# Fitting a nanobody to a DUF3459 domain

An exposed sheet of leucines, valines and isoleucines poses an awkward chemical problem: it offers plenty of oily surface to bury, but few directional interactions to hold a partner in place. That was the character of this site on a DUF3459 domain-containing protein from Enterobacteriaceae, where hydrophobic strands lay beside a small proline- and glycine-containing turn.

Target sequence: MPLLPDARRHNGQVLRTAPGFVAVSWQFPQGQLSLALNIGQQSQPLPAMPGETLFAWPQESGELPQHSLIVRLAKGAAQ

Starting nanobody (VHH): EVQLVESGGGLVEAGGSLRLSCVASGLTGRLIILAWFRQVPGQEREFVSHIVALNDRTYYADSVKGRFTISRDNAKNAMYLQMNELKPDDTAVYYCAAFEISGRRLTPESFKSFWGQGTQVTVSS

Predicted starting complex, target first:
């Protein structure tokens, strides 16, 4: 069950970027989805990403190591 | 099926230029990043450059900044890497990659990376 809005609608927001790193969020009726991806060689600080961690690779930490991903979901952002 | 196909590699003398192309087909998810990586045999794959899909901003590894330029043409489903002032240390297999979130449920399997087969760049001194 996809929680993400239609890809053709640009409702995402970039939270932070750096070489090899991006953090983004999307708003949808059930809440806010946030994702941080680090494909570079340097650890990167995470921006504010509210909610529960849905998955993380590798294990969640205060910084996002190289070749890693974290996805969080904050429920209850209803209209 | 997702396919990424690189082209444009070759042999060039130091100081020269090459332009790599990557043509994508079959991408159906929410694109996060388009990127170039490179790999020397026996070493780990190294990040070179990326484009953030949401805003088209570009980023580079320090080793290539100022010499390489990444771009894309969404109408052609293509990404490019213009490589100027090439050095012997730039010799590697160059890979294009796409990183997406997709699928019916948001699980670890919803995150996908796709890779081309690579194109060889050899810079002679």
């Amino acid at each position: 069950m996809p929680l993400l809005p239609d890809a053709r609608r640009h409702n995402g927001q970039v939270l932070r970027t750096a070489p090899g790193f991006v953090a983004v969020s999307w708003q949808f009726p059930q809440g806010q989805l946030s994702l941080a991806l680090n494909i570079g060689q340097q650890s990167q600080p995470l921006p504010a990403m509210p909610g529960e961690t849905l998955f993380a690779w590798p294990q969640e930490s205060g910084e996002l190591p190289q070749h890693s991903l974290i996805v969080r979901l904050a429920k209850g952002a209803a209209q | 099926e997702v396919q990424l196909v690189e082209s444009g590699g070759g042999l060039v003398e130091a100081g020269g230029s090459l332009r790599l192309s990557c043509v994508a087909s079959g991408l159906t998810g929410r694109l996060i990043i388009l990127a170039w990586f490179r790999q020397v045999p026996g070493q780990e794959r190294e990040f070179v450059s990326h484009i953030v899909a949401l805003n088209d901003r570009t980023y580079y590894a320090d080793s290539v900044k100022g010499r390489f330029t990444i771009s894309r043409d969404n109408a052609k489903n293509a990404m490019y890497l213009q490589m100027n002032e090439l050095k012997p240390d730039d010799t590697a297999v160059y890979y294009c990659a796409a990183f997406e979130i997709s699928g019916r449920r948001l699980t670890p399997e919803s995150f996908k990376s796709f890779w081309g087969q690579g194109t060889q760049v050899t810079v002679s001194s």

All structures and outcomes here were computed, with each effect judged from a modelled interface rather than measured. Numbering runs sequentially along each chain, without an antibody scheme. Every mutation was in the nanobody, and each mutant was built from and compared with the current lead, initially the starting design.

## Mutant 1

Arg104 to Lys and Phe111 to Trp both altered CDR3. The arginine had only grazed target Met1 and Pro2, while the phenylalanine lay against target Leu37 and Leu69. Predicted affinity decreased sharply, and the pair was discarded. No reliable binding arrangement emerged. Trp may have been too large for that leucine surface, although the mutations were not separated.

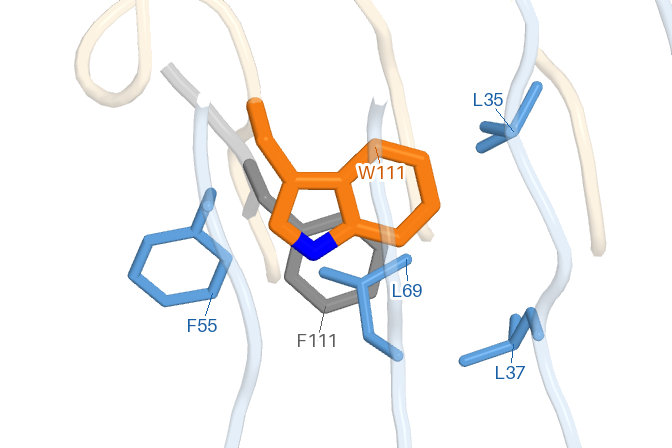
Phe111 to Trp is shown near target Leu37, Phe55 and Leu69, with the old side chain gray, the new one orange and target residues blue. Each close-up shows one of several predicted models, with close polar atoms joined by dashes; the text follows the consensus of the predictions, so the two can differ.

## Mutant 2

Pro108 to Trp replaced a CDR3 residue resting on target Phe55, and Phe111 to Trp again changed the contact with target Leu37 and Leu69. This mutant underperformed in silico and was dropped. The model could not place it with confidence. Two bulky indoles could have crowded the loop, and losing proline may have loosened it.

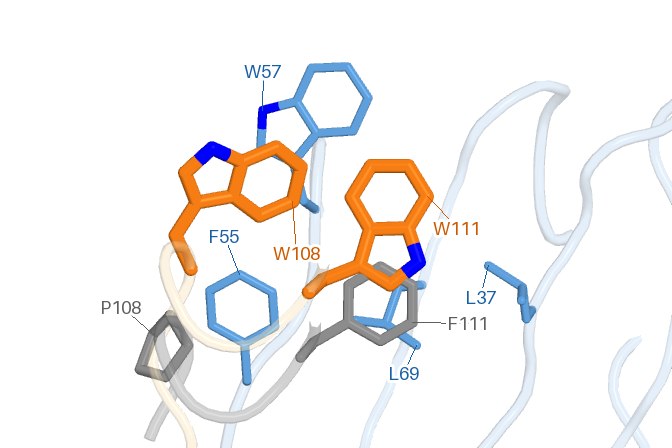
Pro108 to Trp and Phe111 to Trp are shown with target Leu37, Phe55, Trp57 and Leu69.

## Mutant 3

Arg30 to Glu in CDR1 came with Phe99 to Tyr in CDR3. Arg30 had hydrogen-bonded to the backbone of target Pro5 and touched target Ala7 and Trp26, while Phe99 covered target Leu37 and Ile39. Predicted binding was improved, making this the current lead. Glu30 kept only the Trp26 contact, and Tyr99 preserved both of its predecessor's. The contacts did not explain the gain, though a negative charge plausibly suited the neighborhood of target Arg8 and Arg9.

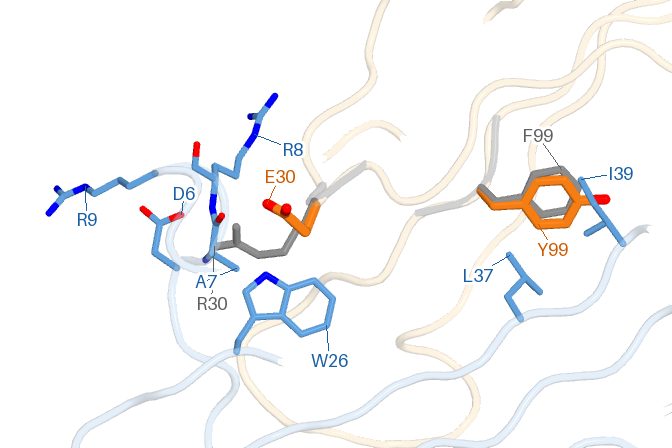
Arg30 to Glu and Phe99 to Tyr are shown with target Arg8, Arg9, Trp26, Leu37 and Ile39.

## Mutant 4

In CDR2, His50 to Tyr was combined with Leu54 to Phe. The histidine had sat against target Pro19 and Gly20, hydrogen-bonding to the latter's backbone, and the leucine against target Gly12, Gln13, Val14 and Val24. The pair was computed to be strongly unfavorable and was rejected. Without a trustworthy model of the complex, crowding by the larger rings and loss of the hydrogen bond remained only possibilities.

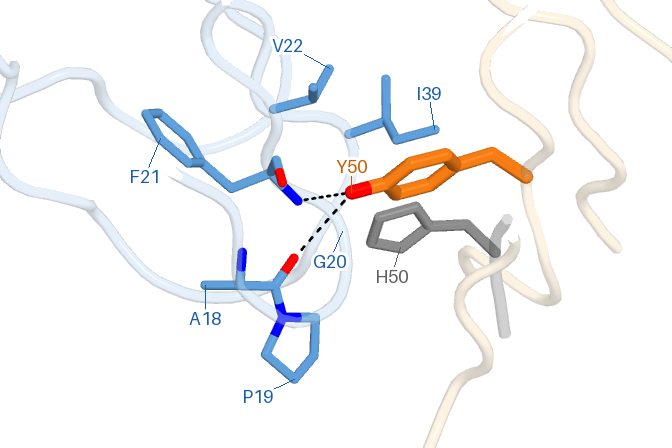
His50 to Tyr is shown beside target Pro19, Gly20 and Phe21.

## Mutant 5

Ile33 to Leu changed a CDR1 contact with target Val22, Leu37 and Ile39. Leu106 to Ile changed a CDR3 residue that touched target Leu4, Leu33 and Leu54 and shared a backbone hydrogen bond with target Pro2. Predicted affinity increased, and both mutations entered the current lead. Nanobody Leu33 kept the same partners, while Ile106 lost the hydrogen bond but added target Phe55. The shifted branching may have fitted this hydrophobic patch better.

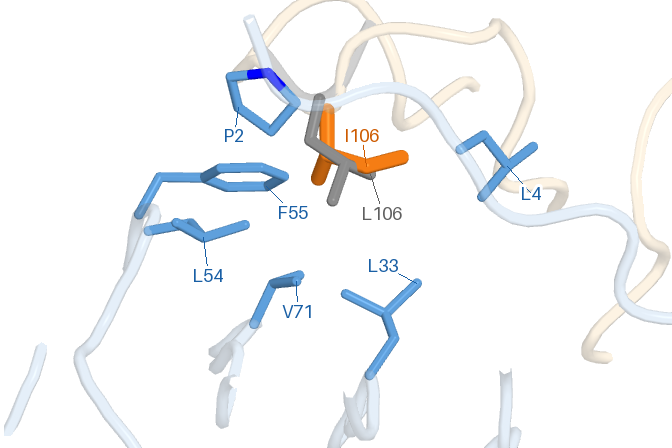
Leu106 to Ile is shown among target Leu4, Leu33, Leu54 and Phe55.

## Mutant 6

Nanobody Leu33 to Val shortened the side chain facing target Val22, Leu37 and Ile39. Tyr59 to Arg, in CDR2, replaced a ring that lay along target Thr17, Ala18 and Pro19 and hydrogen-bonded to Thr17. The mutant outperformed the current lead in silico and replaced it.

Val33 made only faint contact, but Arg59 retained the tyrosine's interactions and added a hydrogen bond to the Thr17 backbone. Nanobody Arg57 also reached Thr17, and His50 exchanged target Pro19 for Phe21. Arginine's flexible chain and multiple donors probably suited this strand edge, though valine may have contributed.

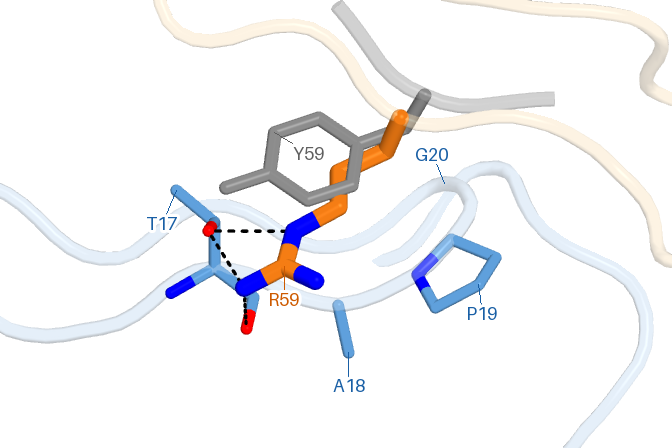
Tyr59 to Arg is shown alongside target Thr17, Ala18 and Pro19.

## Mutant 7

Arg59 to Tyr and Ile106 to Leu restored two original residues. Arg59 had been hydrogen-bonded twice to target Thr17, and Ile106 had touched target Leu33, Leu54 and Phe55. Predicted binding was reduced, so neither reversion was kept. Tyr59 lacked the bond to the Thr17 backbone, and Leu106 left Phe55 for target Pro2, Leu3 and Leu4. This supported the Arg59 and Ile106 combination without dividing the credit.

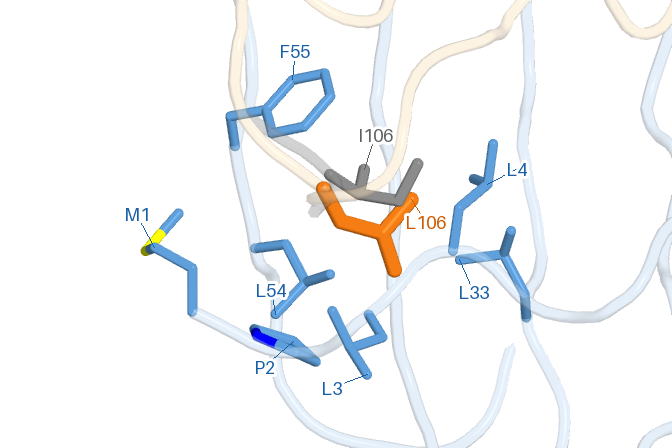
Ile106 to Leu is shown with target Pro2, Leu3, Leu4, Leu33, Leu54 and Phe55.

## Mutant 8

Arg59 to Lys kept a positive charge beside target Thr17, and Phe111 to Pro removed the aromatic ring from target Leu37 and Leu69. Predicted affinity decreased, and the current lead stood. Lys59 stayed in contact but formed neither hydrogen bond, suggesting that charge alone was insufficient. Pro111 traded Leu37 for target Phe55, which Ile106 no longer touched, so poorer packing was another possible cause.

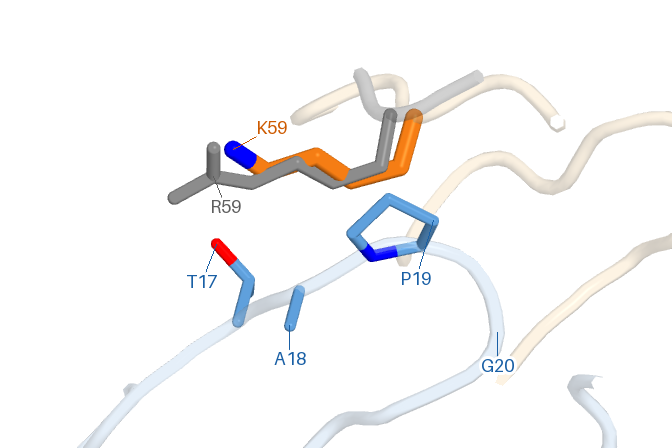
Arg59 to Lys is shown next to target Thr17, Ala18 and Pro19.

## Mutant 9

Asn55 to Thr altered a CDR2 contact with target Val14, while Tyr99 to Phe removed a hydroxyl from the ring over target Leu37 and Ile39. Despite their modest chemistry, the changes were computed to be highly unfavorable and were abandoned. Both residues kept their partners, leaving the result unexplained by contacts. Threonine's branching might have strained the loop, or the tyrosine hydroxyl might have mattered indirectly.

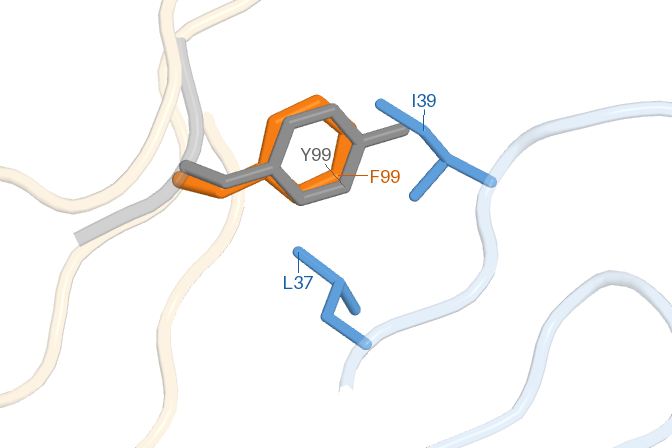
Tyr99 to Phe is shown with target Leu37 and Ile39.

## Mutant 10

Glu30 to Trp replaced the acid touching target Arg8 and Trp26. His50 to Leu replaced the ring that touched target Gly20 and Phe21 and hydrogen-bonded to the Gly20 backbone. Predicted binding was greatly reduced, and neither was retained. The complex could not be modelled confidently. Leucine cannot make that side-chain hydrogen bond and tryptophan carries no charge, so either loss could have been responsible.

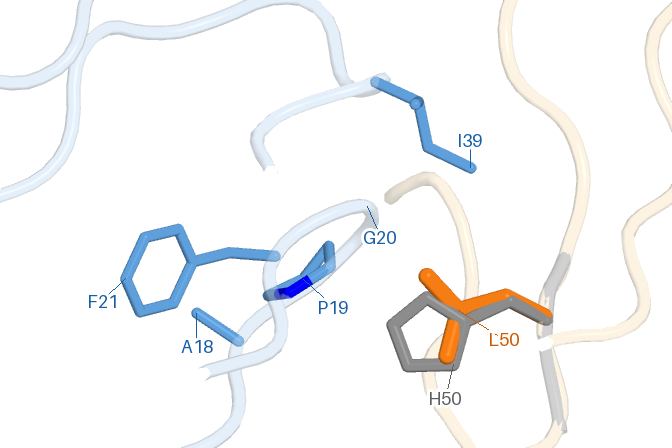
His50 to Leu is shown near target Pro19, Gly20 and Phe21, with the mutant laid onto the earlier design's pose.

## Mutant 11

Val33 to Phe enlarged a residue that just reached target Val22, Leu37 and Ile39, and Arg59 to Tyr changed the hydrogen-bonding partner of target Thr17. This design underperformed badly in silico and was set aside. Phe33 contacted all three hydrophobic residues, but Tyr59 lost the backbone bond and target Pro19. Nanobody Glu30, Phe47 and His50 also lost contacts, hinting that the added bulk disturbed the surrounding fit.

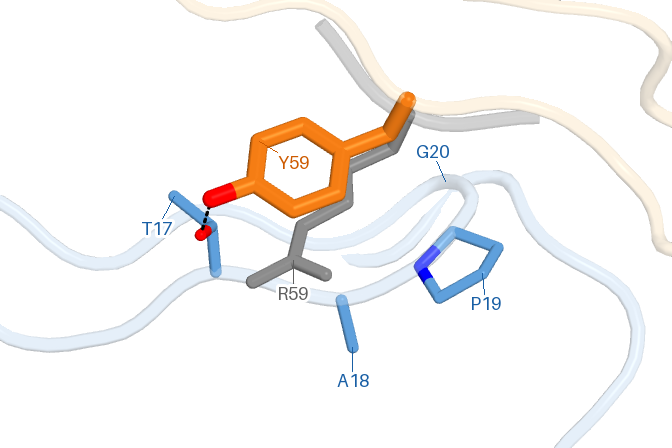
Arg59 to Tyr is shown with target Thr17, Ala18 and Pro19.

## Mutant 12

Arg104 to Asn modified a residue that brushed target Leu3, and Ile106 to Pro modified the contact with target Leu33, Leu54 and Phe55. Predicted binding was essentially unchanged, and the current lead remained. Pro106 touched only Leu33, but Asn104 settled against target Leu3 and Phe28, and nanobody Ile101 reached target Val71. These gains may have offset the lost packing.

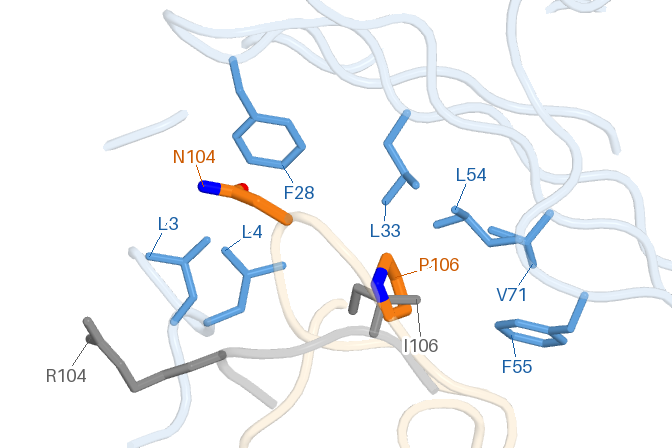
Arg104 to Asn and Ile106 to Pro are shown with target Leu3, Phe28, Leu33, Leu54 and Phe55.

## Mutant 13

Nanobody Leu54 to Phe changed the contact with target Gly12, Val14 and Val24, and Tyr99 to Glu changed that with target Leu37 and Ile39. Predicted affinity decreased steeply, ruling the pair out. The nanobody shifted on the target. Phe54 added target Gln13, but Glu99 lost Ile39, and framework Phe47 left target Ile39 and Gly40. A carboxylate probably suited that oily surface poorly, and the larger ring may have added strain.

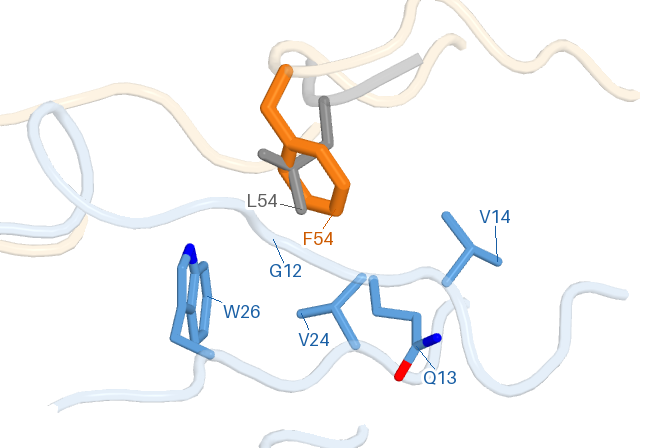
Nanobody Leu54 to Phe is shown with target Gly12, Gln13, Val14 and Val24.

## Mutant 14

Asn55 to Phe and Pro108 to Ile placed larger hydrophobic groups at positions that had touched target Val14 and Phe55, respectively. The combination was computed to be very unfavorable and went no further. Both contacts survived and target Gln13 was added, but Arg59 lost its bond to the target Thr17 backbone. Altered loop geometry may have outweighed the extra contact.

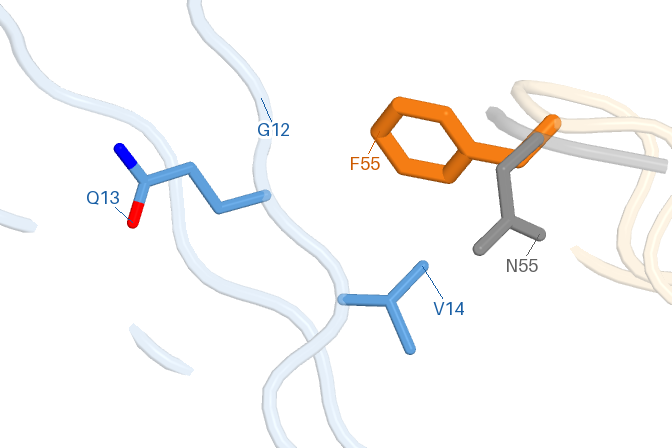
Asn55 to Phe is shown beside target Gly12, Gln13 and Val14.

## Mutant 15

Tyr99 to Leu removed the ring covering target Leu37 and Ile39, while Ile106 to Arg introduced a charge where isoleucine had met target Leu33, Leu54 and Phe55. Predicted binding was severely reduced, and the current lead was kept. No dependable complex was obtained. Burying a charge among nonpolar residues would be costly, and leucine may have covered the sheet less well.

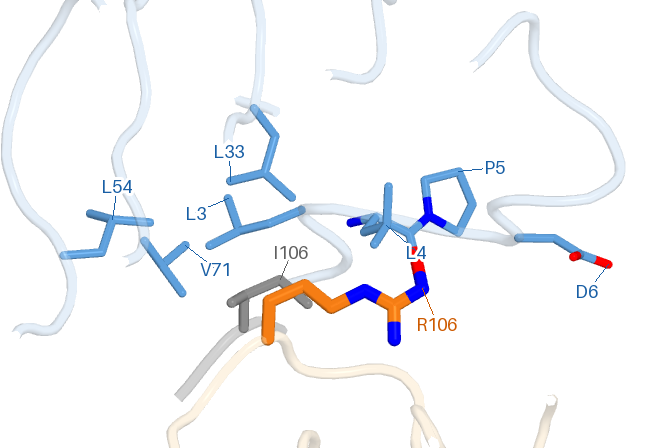
Ile106 to Arg is shown near target Leu4, Leu33, Leu54 and Val71.

## Mutant 16

Nanobody Leu54 to Met and Tyr99 to Val changed the contacts with target Gly12, Val14 and Val24 and with target Leu37 and Ile39, respectively. The mutant underperformed by a wide margin in silico and was discarded. Its placement on the target was uncertain. Both replacements were hydrophobic, so shape probably mattered too, particularly the loss of a broad ring at position 99.

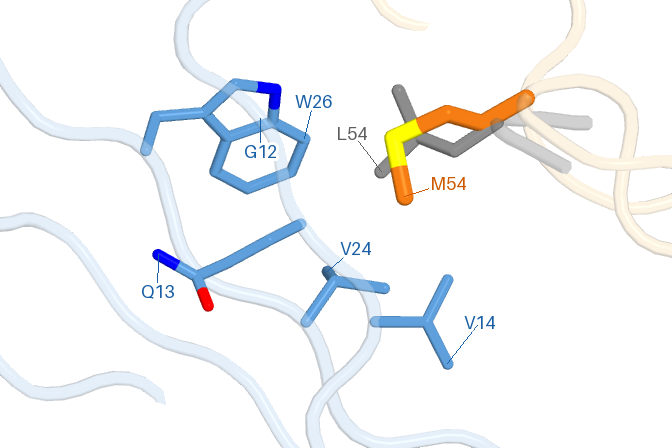
Nanobody Leu54 to Met is shown near target Gly12, Val14 and Val24, with the mutant laid onto the earlier design's pose.

## Mutant 17

Arg104 to Lys revisited the slight contact with target Leu3, this time with Ile106 to Met opposite target Leu33, Leu54 and Phe55. Predicted affinity held about level, so the current lead stayed. Lys104 remained peripheral, and Met106 kept both leucines but lost Phe55. The apparent tolerance of lysine made Trp111 the likelier problem in mutant 1.

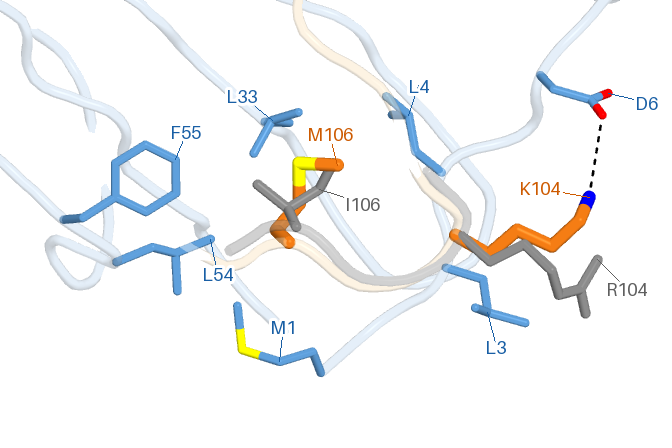
Arg104 to Lys and Ile106 to Met are shown with target Leu3, Leu33, Leu54 and Phe55.

## Mutant 18

Asn55 to Gly removed the side chain touching target Val14, and Ile106 to Phe enlarged the one touching target Leu33, Leu54 and Phe55. Predicted affinity decreased, and the pair was not adopted. Gly55 made no stable contact, while Phe106 traded target Phe55 for Leu3 and Leu4. A looser CDR2 or a poorly seated ring could each have accounted for the decline.

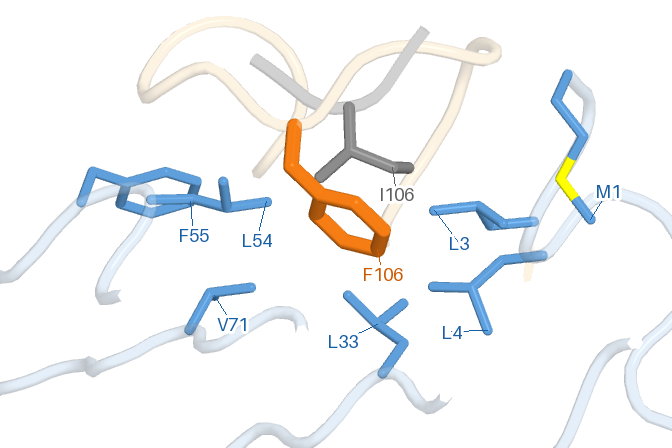
Ile106 to Phe is shown among target Leu3, Leu4, Leu33, Leu54 and Phe55.

## The resulting design

Mutant 6 was the best overall, carrying Arg30 to Glu, Ile33 to Val, Tyr59 to Arg, Phe99 to Tyr and Leu106 to Ile. Its predicted binding was greatly improved over the start, with moderate confidence in the modelled interface.

Final nanobody: EVQLVESGGGLVEAGGSLRLSCVASGLTGELIVLAWFRQVPGQEREFVSHIVALNDRTRYADSVKGRFTISRDNAKNAMYLQMNELKPDDTAVYYCAAYEISGRRITPESFKSFWGQGTQVTVSS

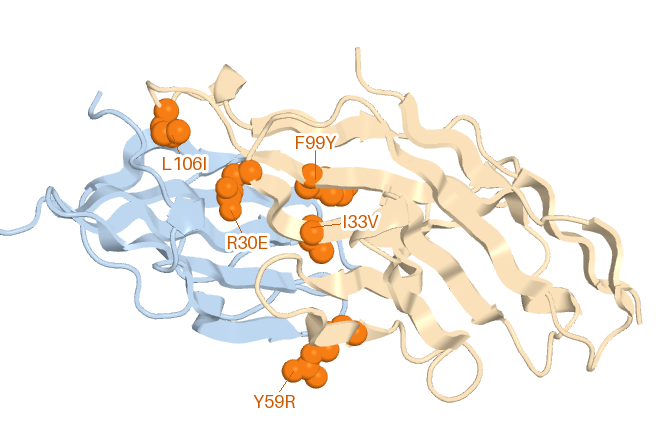
The whole final complex is shown with the target pale blue, the nanobody pale orange and side chains that differ from the start as orange spheres.

## What this target wants

Because mutations came in pairs, individual preferences remained inferences. The predictions favored well-fitted hydrophobic coverage: nanobody Tyr99 over target Leu37 and Ile39, Phe111 over target Leu37 and Leu69, Pro108 on target Phe55, and nanobody Leu54 and Asn55 at target Val14. Framework Phe37 and Phe47 completed the cover around target Ile39.

They also favored polar anchors along the edge, with nanobody His50 bonded to the target Gly20 backbone, Arg59 bonded twice to target Thr17, and Glu30 near target Arg8. Nanobody position 33 suited a small aliphatic residue. Position 106 suited isoleucine but accepted proline or methionine alongside changes at the peripheral position 104.

The predictions argued against extra aromatic bulk at nanobody positions 33, 50, 54, 55, 108 and 111, charges at 99 or 106, and replacements that gave up the hydrogen bonds to the target backbone at Thr17 and Gly20.